The target is 2-C-methyl-D-erythritol 2,4-cyclodiphosphate synthase from Thermodesulfobacteriota, an enzyme of isoprenoid precursor synthesis. Its binding site spans loops and helices that mix charged and hydrophobic side chains. All structures here are predicted, and every effect on binding is computed from them rather than measured.

Target sequence: MNFKVSIGFDLHKLVPGRKLKLCGIEIPFEKGLLGHSDGDVGLHALIDAMLSASGLPDIGTIFSDKDPQYKDIDSIKLLEKTLELVEKKGFKISQIDLTFICDKPKLSPFYEKMKNLLSEKLKIDPSNIGIKAKTTEGLMESLQIEAIACFCLVVLTK

The binder is an antibody Fv, which starts as: VH: QVQLVQSGAEVKKPGASVKVSCKASGYTFTDSRMGWFRQAPGQGLEWIGDITIEYDLTNYNEIFKGKATMTADTSTNTAYMELSSLRSEDTAVYYCSRTSEGYNFAYWGQGTLVTVSS VL: DIQMTQRPDSLSASVGDRVTMSCKSSQSLYYDEYAERLWTWYQQKPGQPPKLLIYWASKRESGVPDRFSGSGSGTDFTFTISSLQPEDIATYYCQNAINFEFTFGQGTKVEIK

Predicted complex (target, then binder):
């Protein structure tokens, strides 16, 4: 059995006037993530990892924001398209693990919903989906930065 | 120069399938996206789908999902579009078109008339 | 769900006239500098494939005469022929792209009086 392991990453600013979506789940909060799409930093990190592990270019190359076909695309639809590419390469997703860097809001109340949605979309057992969040211990505040980042590890099998 | 040469006209019965070819020359085949379009007699243009050759990345118009299949053969620099379960309303001229660097469909094949009649 | 309306369906004008047609889409929220990339204009003469004229709302494709221009913002885009010539008899189509899909207007047939 062959394994492919890769890490993906994404980072977006928090801004007023946008909904906050993470891993396809709308999170009640006064700010949302700025981006060319819904700004879902969790899904983008996951997609980036899936592409890299399958030997494809990063998310910004294969789904360029300069390409009108992908402009304003819902990140769930990008995830579904990415799964198609992974499967065309003959891979299955064995495990994923997401680590958010997020000072506010608290994400733990939403972990179950996030895992359930990812399990449905990726056709993997929720027990193979890890989600956790870490704070910056005041670093973002001291740098006058409001943002959320996500690292994602993906394990593919053939 | 960029050229897209399509296969010849076809006459088919309802329920059959048709596979239109588009042979490309004058550029690196894997460097572009190939789109497929159709135009029924006296009607406007309709996008069927496209394929980014390098990654085998396909996007289909929702109404053509399950009906159209796009493929490419990099050994012959030829793109294909197969349309199944033909109906009389599928009678149209079918076009292939290659994108330019700006993601715009700038280069077009000559068209392939597909006639579906009983 | 994107709806595209191209106006007019046809027009008739004299050589040298300024000719304008437009497209509107049902969706419009653009947040960055690439919003114009959604709009494209094609010319099609009978028995020929479409010919790309304008991309990114206002950029002319190589070899396209200066009399052809496009402009617009948000959901409303226009195409203008500043001085109509006999060879401009054709049907003109706008195209927009959203959510993996390309949608064409129904076309504007241009004729000479």
């Amino acid at each position: 059995m062959n394994f492919k392991v890769s890490i993906g990453f994404d980072l977006h600013k928090l801004v007023p006037g946008r909904k906050l979506k993470l891993c396809g789940i709308e999170i009640p909060f006064e700010k949302g993530l700025l981006g060319h799409s819904d700004g879902d930093v969790g899904l983008h990190a996951l997609i980036d990892a899936m592409l890299s592990a399958s030997g494809l270019p990063d998310i910004g190359t294969i789904f360029s924001d300069k390409d009108p076909q992908y402009k304003d695309i819902d990140s769930i639809k990008l995830l579904e398209k990415t799964l198609e590419l992974v499967e065309k390469k003959g891979f299955k997703i064995s495990q994923i693990d997401l680590t958010f860097i997020c000072d506010k809001p608290k994400l733990s109340p939403f972990y179950e919903k996030m895992k359930n949605l990812l399990s449905e979309k990726l056709k993997i057992d929720p027990s193979n989906i890890g989600i956790k969040a870490k704070t910056t211990e005041g670093l973002m505040e001291s740098l006058q930065i409001e943002a959320i980042a996500c690292f994602c590890l993906v394990v593919l099998t053939k | 120069q960029v050229q897209l040469v399509q296969s010849g006209a076809e006459v088919k019965k309802p329920g059959a399938s048709v596979k239109v070819s588009c042979k490309a020359s004058g550029y690196t085949f894997t460097d572009s996206r190939m789109g497929w379009f159709r135009q029924a007699p006296g009607q406007g243009l309709e996008w069927i789908g496209d394929i980014t050759i390098e990654y085998d990345l396909t996007n289909y118009n929702e109404i053509f999902k399950g009906k159209a299949t796009m493929t490419a053969d990099t050994s012959t620099n030829t793109a294909y579009m197969e349309l199944s379960s033909l109906r009389s309303e599928d009678t149209a001229v079918y076009y292939c078109s290659r994108t330019s660097e700006g993601y715009n469909f700038a280069y077009w094949g000559q068209g392939t008339l597909v006639t579906v009649s009983s | 769900d994107i709806q595209m309306t191209q106006r007019p369906d046809s027009l008739s004008a004299s050589v040298g006239d300024r000719v304008t047609m437009s497209c509107k889409s049902s969706q419009s929220l653009y947040y960055d500098e690439y919003a114009e990339r959604l709009w494209t204009w094609y010319q099609q003469k009978p028995g020929q494939p479409p010919k790309l004229l304008i991309y990114w709302a206002s950029k002319r494709e190589s070899g396209v005469p200066d009399r052809f221009s496009g402009s617009g913002s948000g959901t409303d885009f226009t195409f203008t022929i500043s001085s109509l010539q006999p060879e401009d008899i054709a049907t003109y189509y706008c195209q927009n792209a959203i959510n993996f899909e390309f949608t064409f207007g129904q076309g504007t047939k241009v004729e000479i009086k």

Numbering runs sequentially along each chain. Binder residues are labelled heavy or light, and all others belong to the target. Each trial is compared with the working design, the best so far.

Problem: Trial 1 makes heavy R33H and N59V. Heavy Arg33 forms a salt bridge with Asp67 and a hydrogen bond to Gln69, while heavy Asn59 hydrogen-bonds to Gln69, Tyr70 and Lys81. How does the design respond?

Solution: Computed binding goes down sharply, and no reliable complex emerges. Histidine is shorter than arginine and mostly neutral, and valine's side chain cannot hydrogen-bond, so either mutation could disrupt the network around Gln69. Both are discarded.

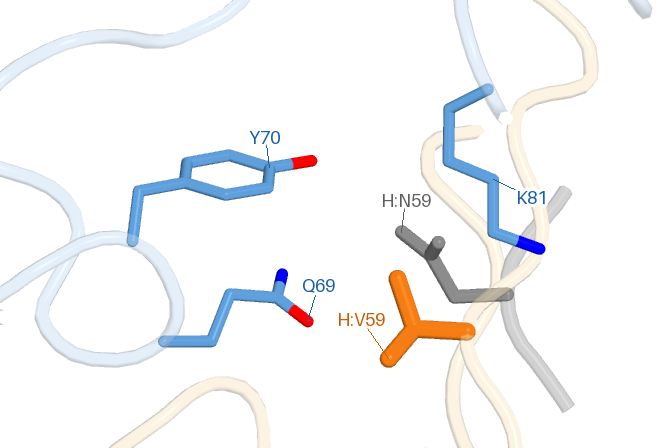
Heavy N59V near Gln69, Tyr70 and Lys81, with the old side chain gray, the new one orange and target residues blue. The close-ups each come from a single predicted structure, whose polar contacts are dashed; the text follows the consensus of the predictions, so the two can differ.

Problem: Trial 2 pairs heavy R33V, at the partner of Asp67 and Gln69, with light Y34I, where tyrosine only grazes Asp65 and Lys71. What follows?

Solution: The predicted loss is large, and the binder cannot be placed with confidence. Valine cannot form a salt bridge, making heavy position 33 the likelier cause, though light Ile34 may contribute. Neither is kept.

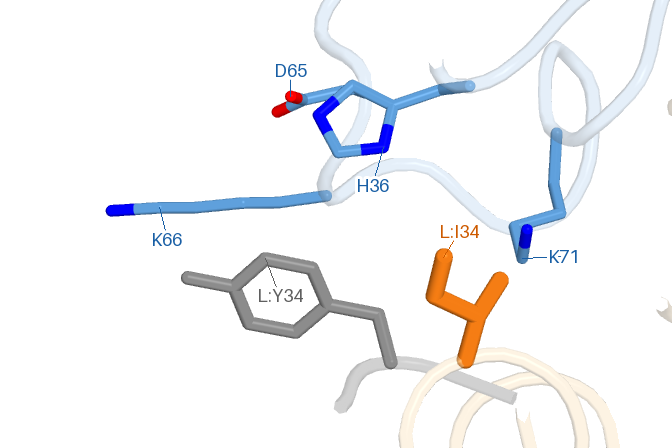
Light Y34I near Asp65, Lys66 and Lys71, with the variant overlaid on the earlier pose.

Problem: Trial 3 tries light Y31I and F102L. Light Tyr31 brushes Arg18 and Lys71, and light Phe102 rests against Gln69. What happens when both rings become aliphatic?

Solution: The variant badly underperforms in silico and is dropped. Its binding mode is uncertain, but a smaller leucine may support Gln69 less well, and isoleucine may alter the light-chain loop.

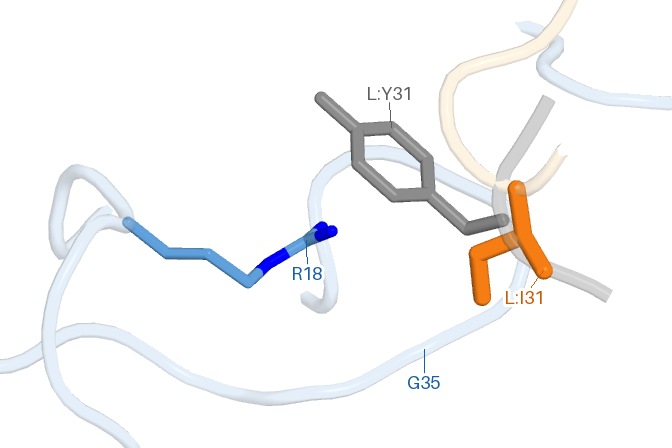
Light Y31I near Arg18 and Gly35, with the variant overlaid on the earlier pose.

Problem: Trial 4 introduces light D32S and N99F. Light Asp32 lies against His36, and light Asn99 against Ile73 and Lys77. Which way does the prediction move?

Solution: Computed binding goes down, so the starting design stays. Light Ser32 makes a backbone hydrogen bond to Asp72, but light Phe99 only skims Gln69, Asp72 and Ile73, and light Phe100 loses Lys81. The added ring apparently finds no pocket and may disturb its neighbor.

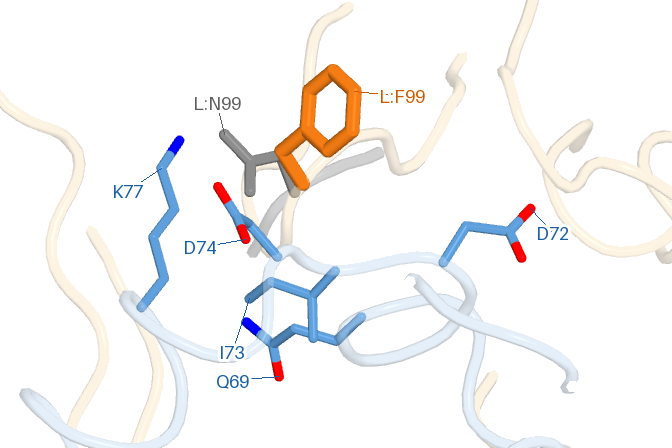
Light N99F near Gln69, Asp72, Ile73 and Lys77.

Problem: Trial 5 combines heavy D50T with light Y30A. Heavy Asp50 hydrogen-bonds to Gln69, and light Tyr30 has marginal contact with Asp72. What do smaller or neutral replacements do here?

Solution: They bring a large predicted loss and are rejected. Heavy Thr50 retains the hydrogen bond and light Ala30 sits against Asp72, although light Asn99 loses Lys77. These modest changes do not explain so steep a drop.

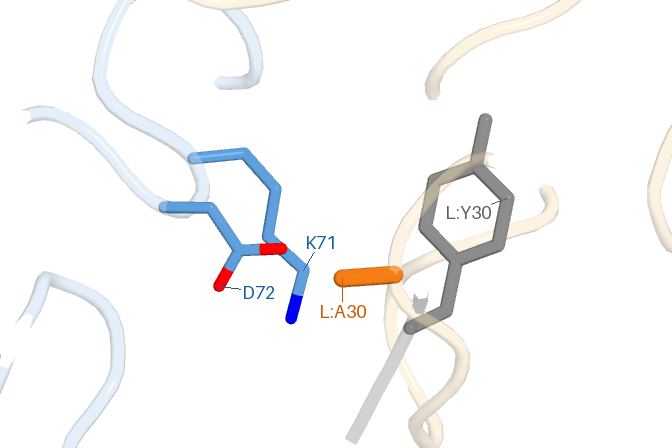
Light Y30A beside Lys71 and Asp72.

Problem: Trial 6 makes heavy R33K and light Y31F. The arginine holds Asp67 and Gln69, while the tyrosine just reaches Arg18 and Lys71. What is the effect?

Solution: The predicted effect is positive, and both mutations enter the working design. Heavy Lys33 preserves the salt bridge and hydrogen bond, supporting the idea that this position needs a long, positive side chain. Light Phe31 settles against Ser37, Asp38 and Asp72. Either could account for the gain.

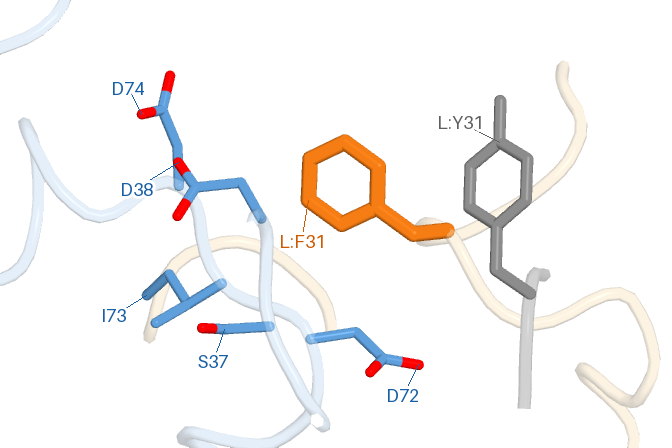
Light Y31F near Ser37, Asp38 and Asp72, with the old binder overlaid on the new pose.

Problem: Trial 7 applies light F31Y and D32E. Light Phe31 contacts Ser37, Asp38 and Asp72, and light Asp32 now pairs with Lys71 while lying near the like-charged Asp72. How does this variant compare?

Solution: Computed binding is essentially unchanged, and the working design stands. Light Tyr31 adds hydrogen bonds to Arg18, Ser37 and Asp72, while light Glu32 has no lasting contact. The effects may cancel, or both may be small.

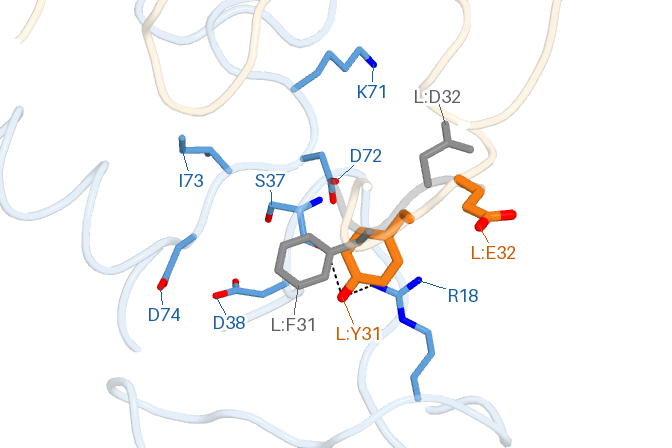
Light F31Y and D32E near Arg18, Ser37, Asp38, Lys71 and Asp72.

Problem: Trial 8 tests heavy T58D and light F100W. Heavy Thr58 hydrogen-bonds to Lys88 and, through its backbone, to Lys81. Light Phe100 nestles among Tyr70, Ile73, Lys77, Leu78 and Lys81. What do an acid and a larger ring do?

Solution: This pair underperforms in silico and is set aside. Heavy Asp58 gains a salt bridge with Lys88 but approaches Glu84, where repulsion may offset it. Light Trp100 no longer reaches Leu78, suggesting a poorer fit, and heavy Asn59 loses its bond to Lys81.

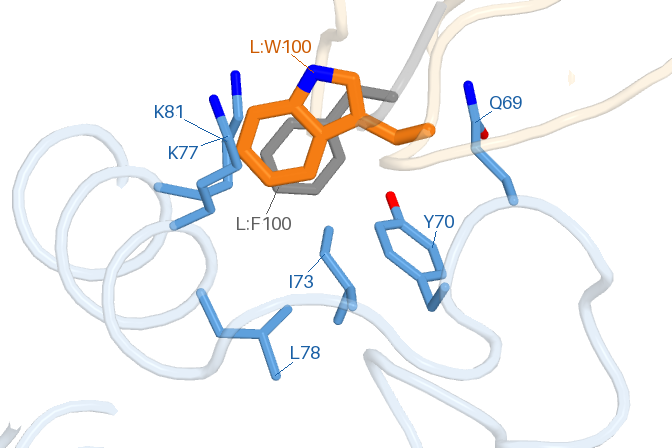
Light F100W among Tyr70, Ile73, Lys77, Leu78 and Lys81.

Problem: Trial 9 makes light Y34R and N99D. Light Tyr34 has no persistent contact, and light Asn99 leans on Lys77. How do the new charges affect the design?

Solution: Computed binding goes up, and both are carried forward. Light Asp99 keeps its contact with Lys77 and adds a salt bridge to it, a plausible source of the gain. Light Arg34 does not engage the target, though an indirect contribution is possible.

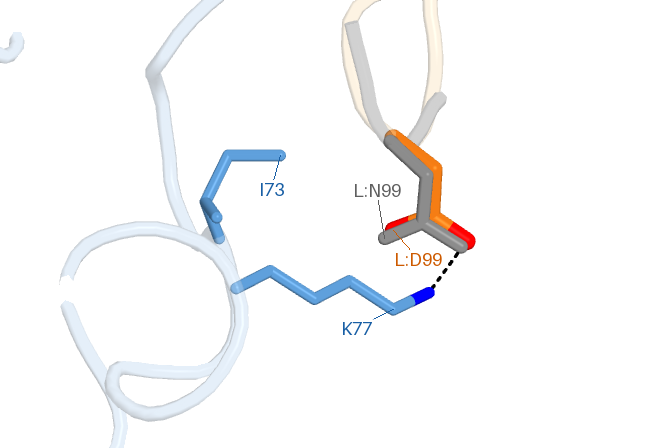
Light N99D beside Ile73 and Lys77.

Problem: Trial 10 introduces light R37Y and D99G. Light Arg37 by now makes no regular contact, and light Asp99 holds the salt bridge with Lys77. What results?

Solution: The result is a predicted gain, and both join the working design. The binder repositions, and light Gly99 forms a backbone-to-backbone hydrogen bond with Pro68. Light Phe31 moves from Asp72 to Lys66, Pro68 and Lys71, while heavy Tyr55 leaves Leu56 and heavy Asn59 loses packing against Gln69. Glycine's flexibility may allow a fit worth more than the salt bridge, although light Tyr37, itself without stable contact, could also matter.

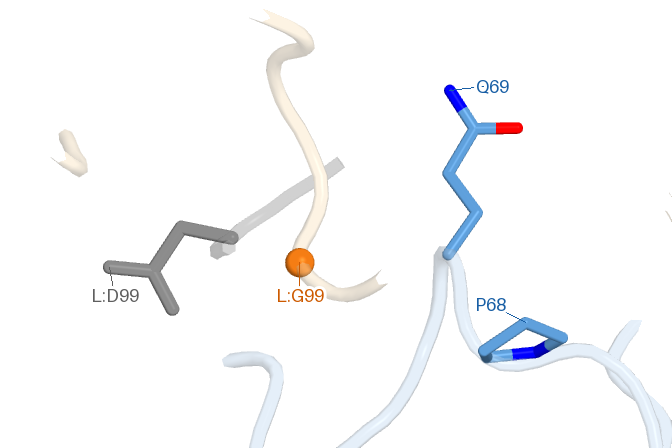
Light D99G near Pro68 and Gln69, with the old binder overlaid on the new pose.

Problem: Trial 11 makes heavy D56V and L57D. Heavy Asp56 forms a salt bridge with Lys88, and heavy Leu57 lies against Phe63, Lys81 and Leu85. What if acidic and hydrophobic character trade places?

Solution: The predicted effect is strongly negative, and the swap is discarded. Heavy Val56 retains only the backbone bond to Lys88. Heavy Asp57 bonds to Tyr70 and Lys81 but gives up Phe63 and Leu85. The new polar contacts probably cannot repay the lost hydrophobic packing and original salt bridge.

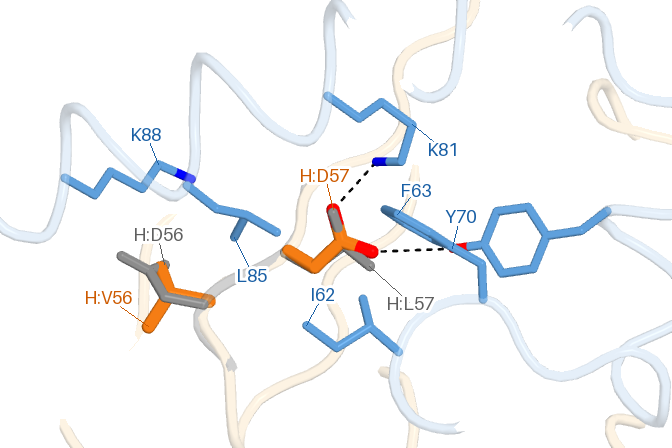
Heavy L57D and D56V near Phe63, Tyr70, Lys81, Leu85 and Lys88.

Problem: Trial 12 pairs heavy T58H with light F31V. Heavy Thr58 bonds to Lys81 through its backbone, and light Phe31 covers Lys66, Pro68 and Lys71. How does the variant fare?

Solution: Computed binding falls steeply, so neither is kept. Heavy His58 retains the backbone bond, but light Val31 touches only Asp72. Despite some new contacts elsewhere, light Ile98 loses Pro68 and Lys71, and heavy Asp56 loses packing against Lys88. Valine may be too small to replace the ring, though the histidine could share responsibility.

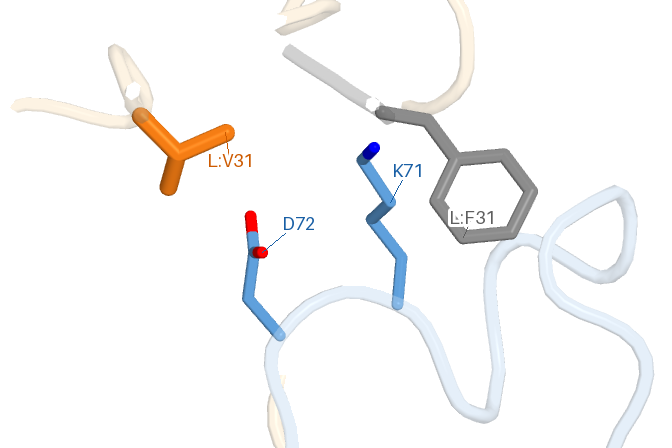
Light F31V near Lys71 and Asp72, with the old binder overlaid on the new pose.

Problem: Trial 13 tries light F31I and F100N. Light Phe31 spans Lys66, Pro68 and Lys71, and light Phe100 contacts Tyr70, Ile73, Lys77 and Lys81. What changes?

Solution: There is a predicted loss, and the working design is retained. Light Ile31 reaches only Lys71. Light Asn100 keeps a backbone bond to Gln69, but its packing shrinks to Gln69 and Ile73. Both positions seem to benefit from a broad ring.

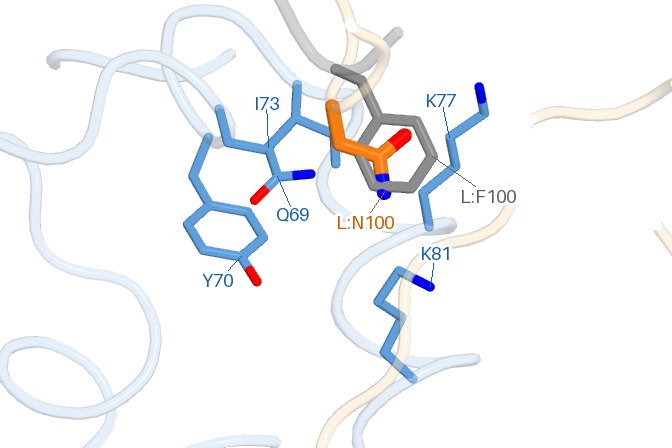
Light F100N near Gln69, Tyr70, Ile73, Lys77 and Lys81.

Problem: Trial 14 makes light A97K and G99F. Light Ala97 scarcely meets Pro68, and light Gly99 bonds to that residue's backbone. What does added bulk do?

Solution: The variant underperforms in silico and is not adopted. Light Lys97 contacts Pro68 and Gln69, but light Phe99 has no dependable partner. The backbone-to-backbone bonds to Pro68 and Gln69 disappear, and light Ile98 loses Pro68 and Lys71. Either larger side chain may push this loop out of register.

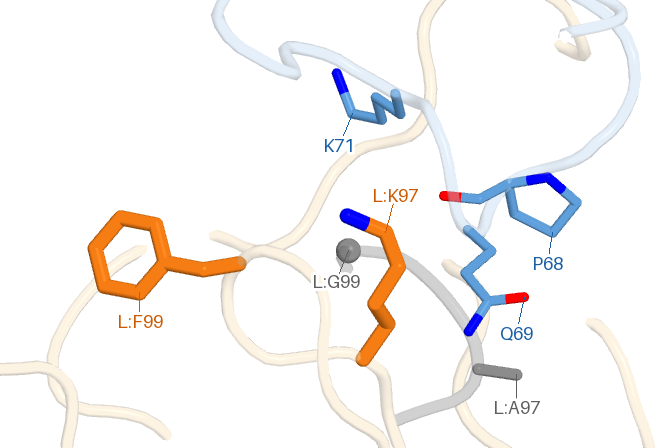
Light G99F and A97K near Pro68, Gln69 and Lys71.

The best design comes from trial 10 and carries heavy R33K with light Y31F, Y34R, R37Y and N99G. It far outperforms the start in silico, with a confidently modelled interface.

Final sequence: VH: QVQLVQSGAEVKKPGASVKVSCKASGYTFTDSKMGWFRQAPGQGLEWIGDITIEYDLTNYNEIFKGKATMTADTSTNTAYMELSSLRSEDTAVYYCSRTSEGYNFAYWGQGTLVTVSS VL: DIQMTQRPDSLSASVGDRVTMSCKSSQSLYFDERAEYLWTWYQQKPGQPPKLLIYWASKRESGVPDRFSGSGSGTDFTFTISSLQPEDIATYYCQNAIGFEFTFGQGTKVEIK

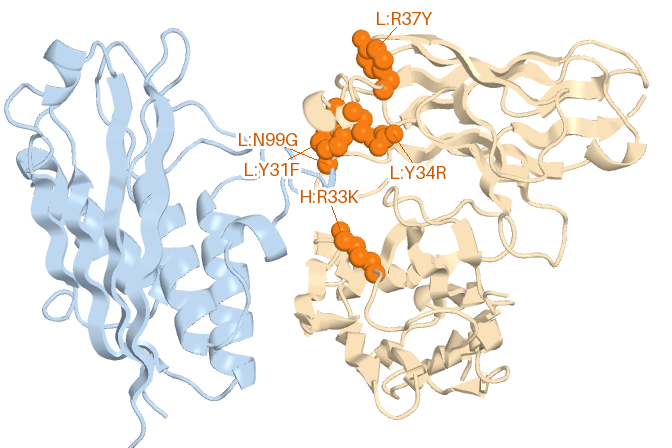
The final complex, with the target pale blue, the binder pale orange and side chains that differ from the start as orange spheres.

The predictions favor a binder that surrounds the target loop from Lys66 to Lys71. Heavy position 33 suits a long, positive side chain for Asp67, while heavy Asp50 and Asn59 hydrogen-bond to Gln69. Heavy Tyr103 and light Phe31, Ile98 and Phe102 pack around this loop, and light Gly99 and Phe100 bond to its backbone. Toward the helices, the models prefer phenylalanine at light 100 against Tyr70, Ile73 and Lys77, a hydrophobic heavy 57 against Phe63 and Leu85, and an acidic heavy 56 for Lys88.

Since mutations were tested in pairs, individual preferences remain inferences. The predictions argue against removing the charge at heavy 33, placing an acid near Glu84, using aliphatic residues at light 31, or putting a bulky ring at light 99.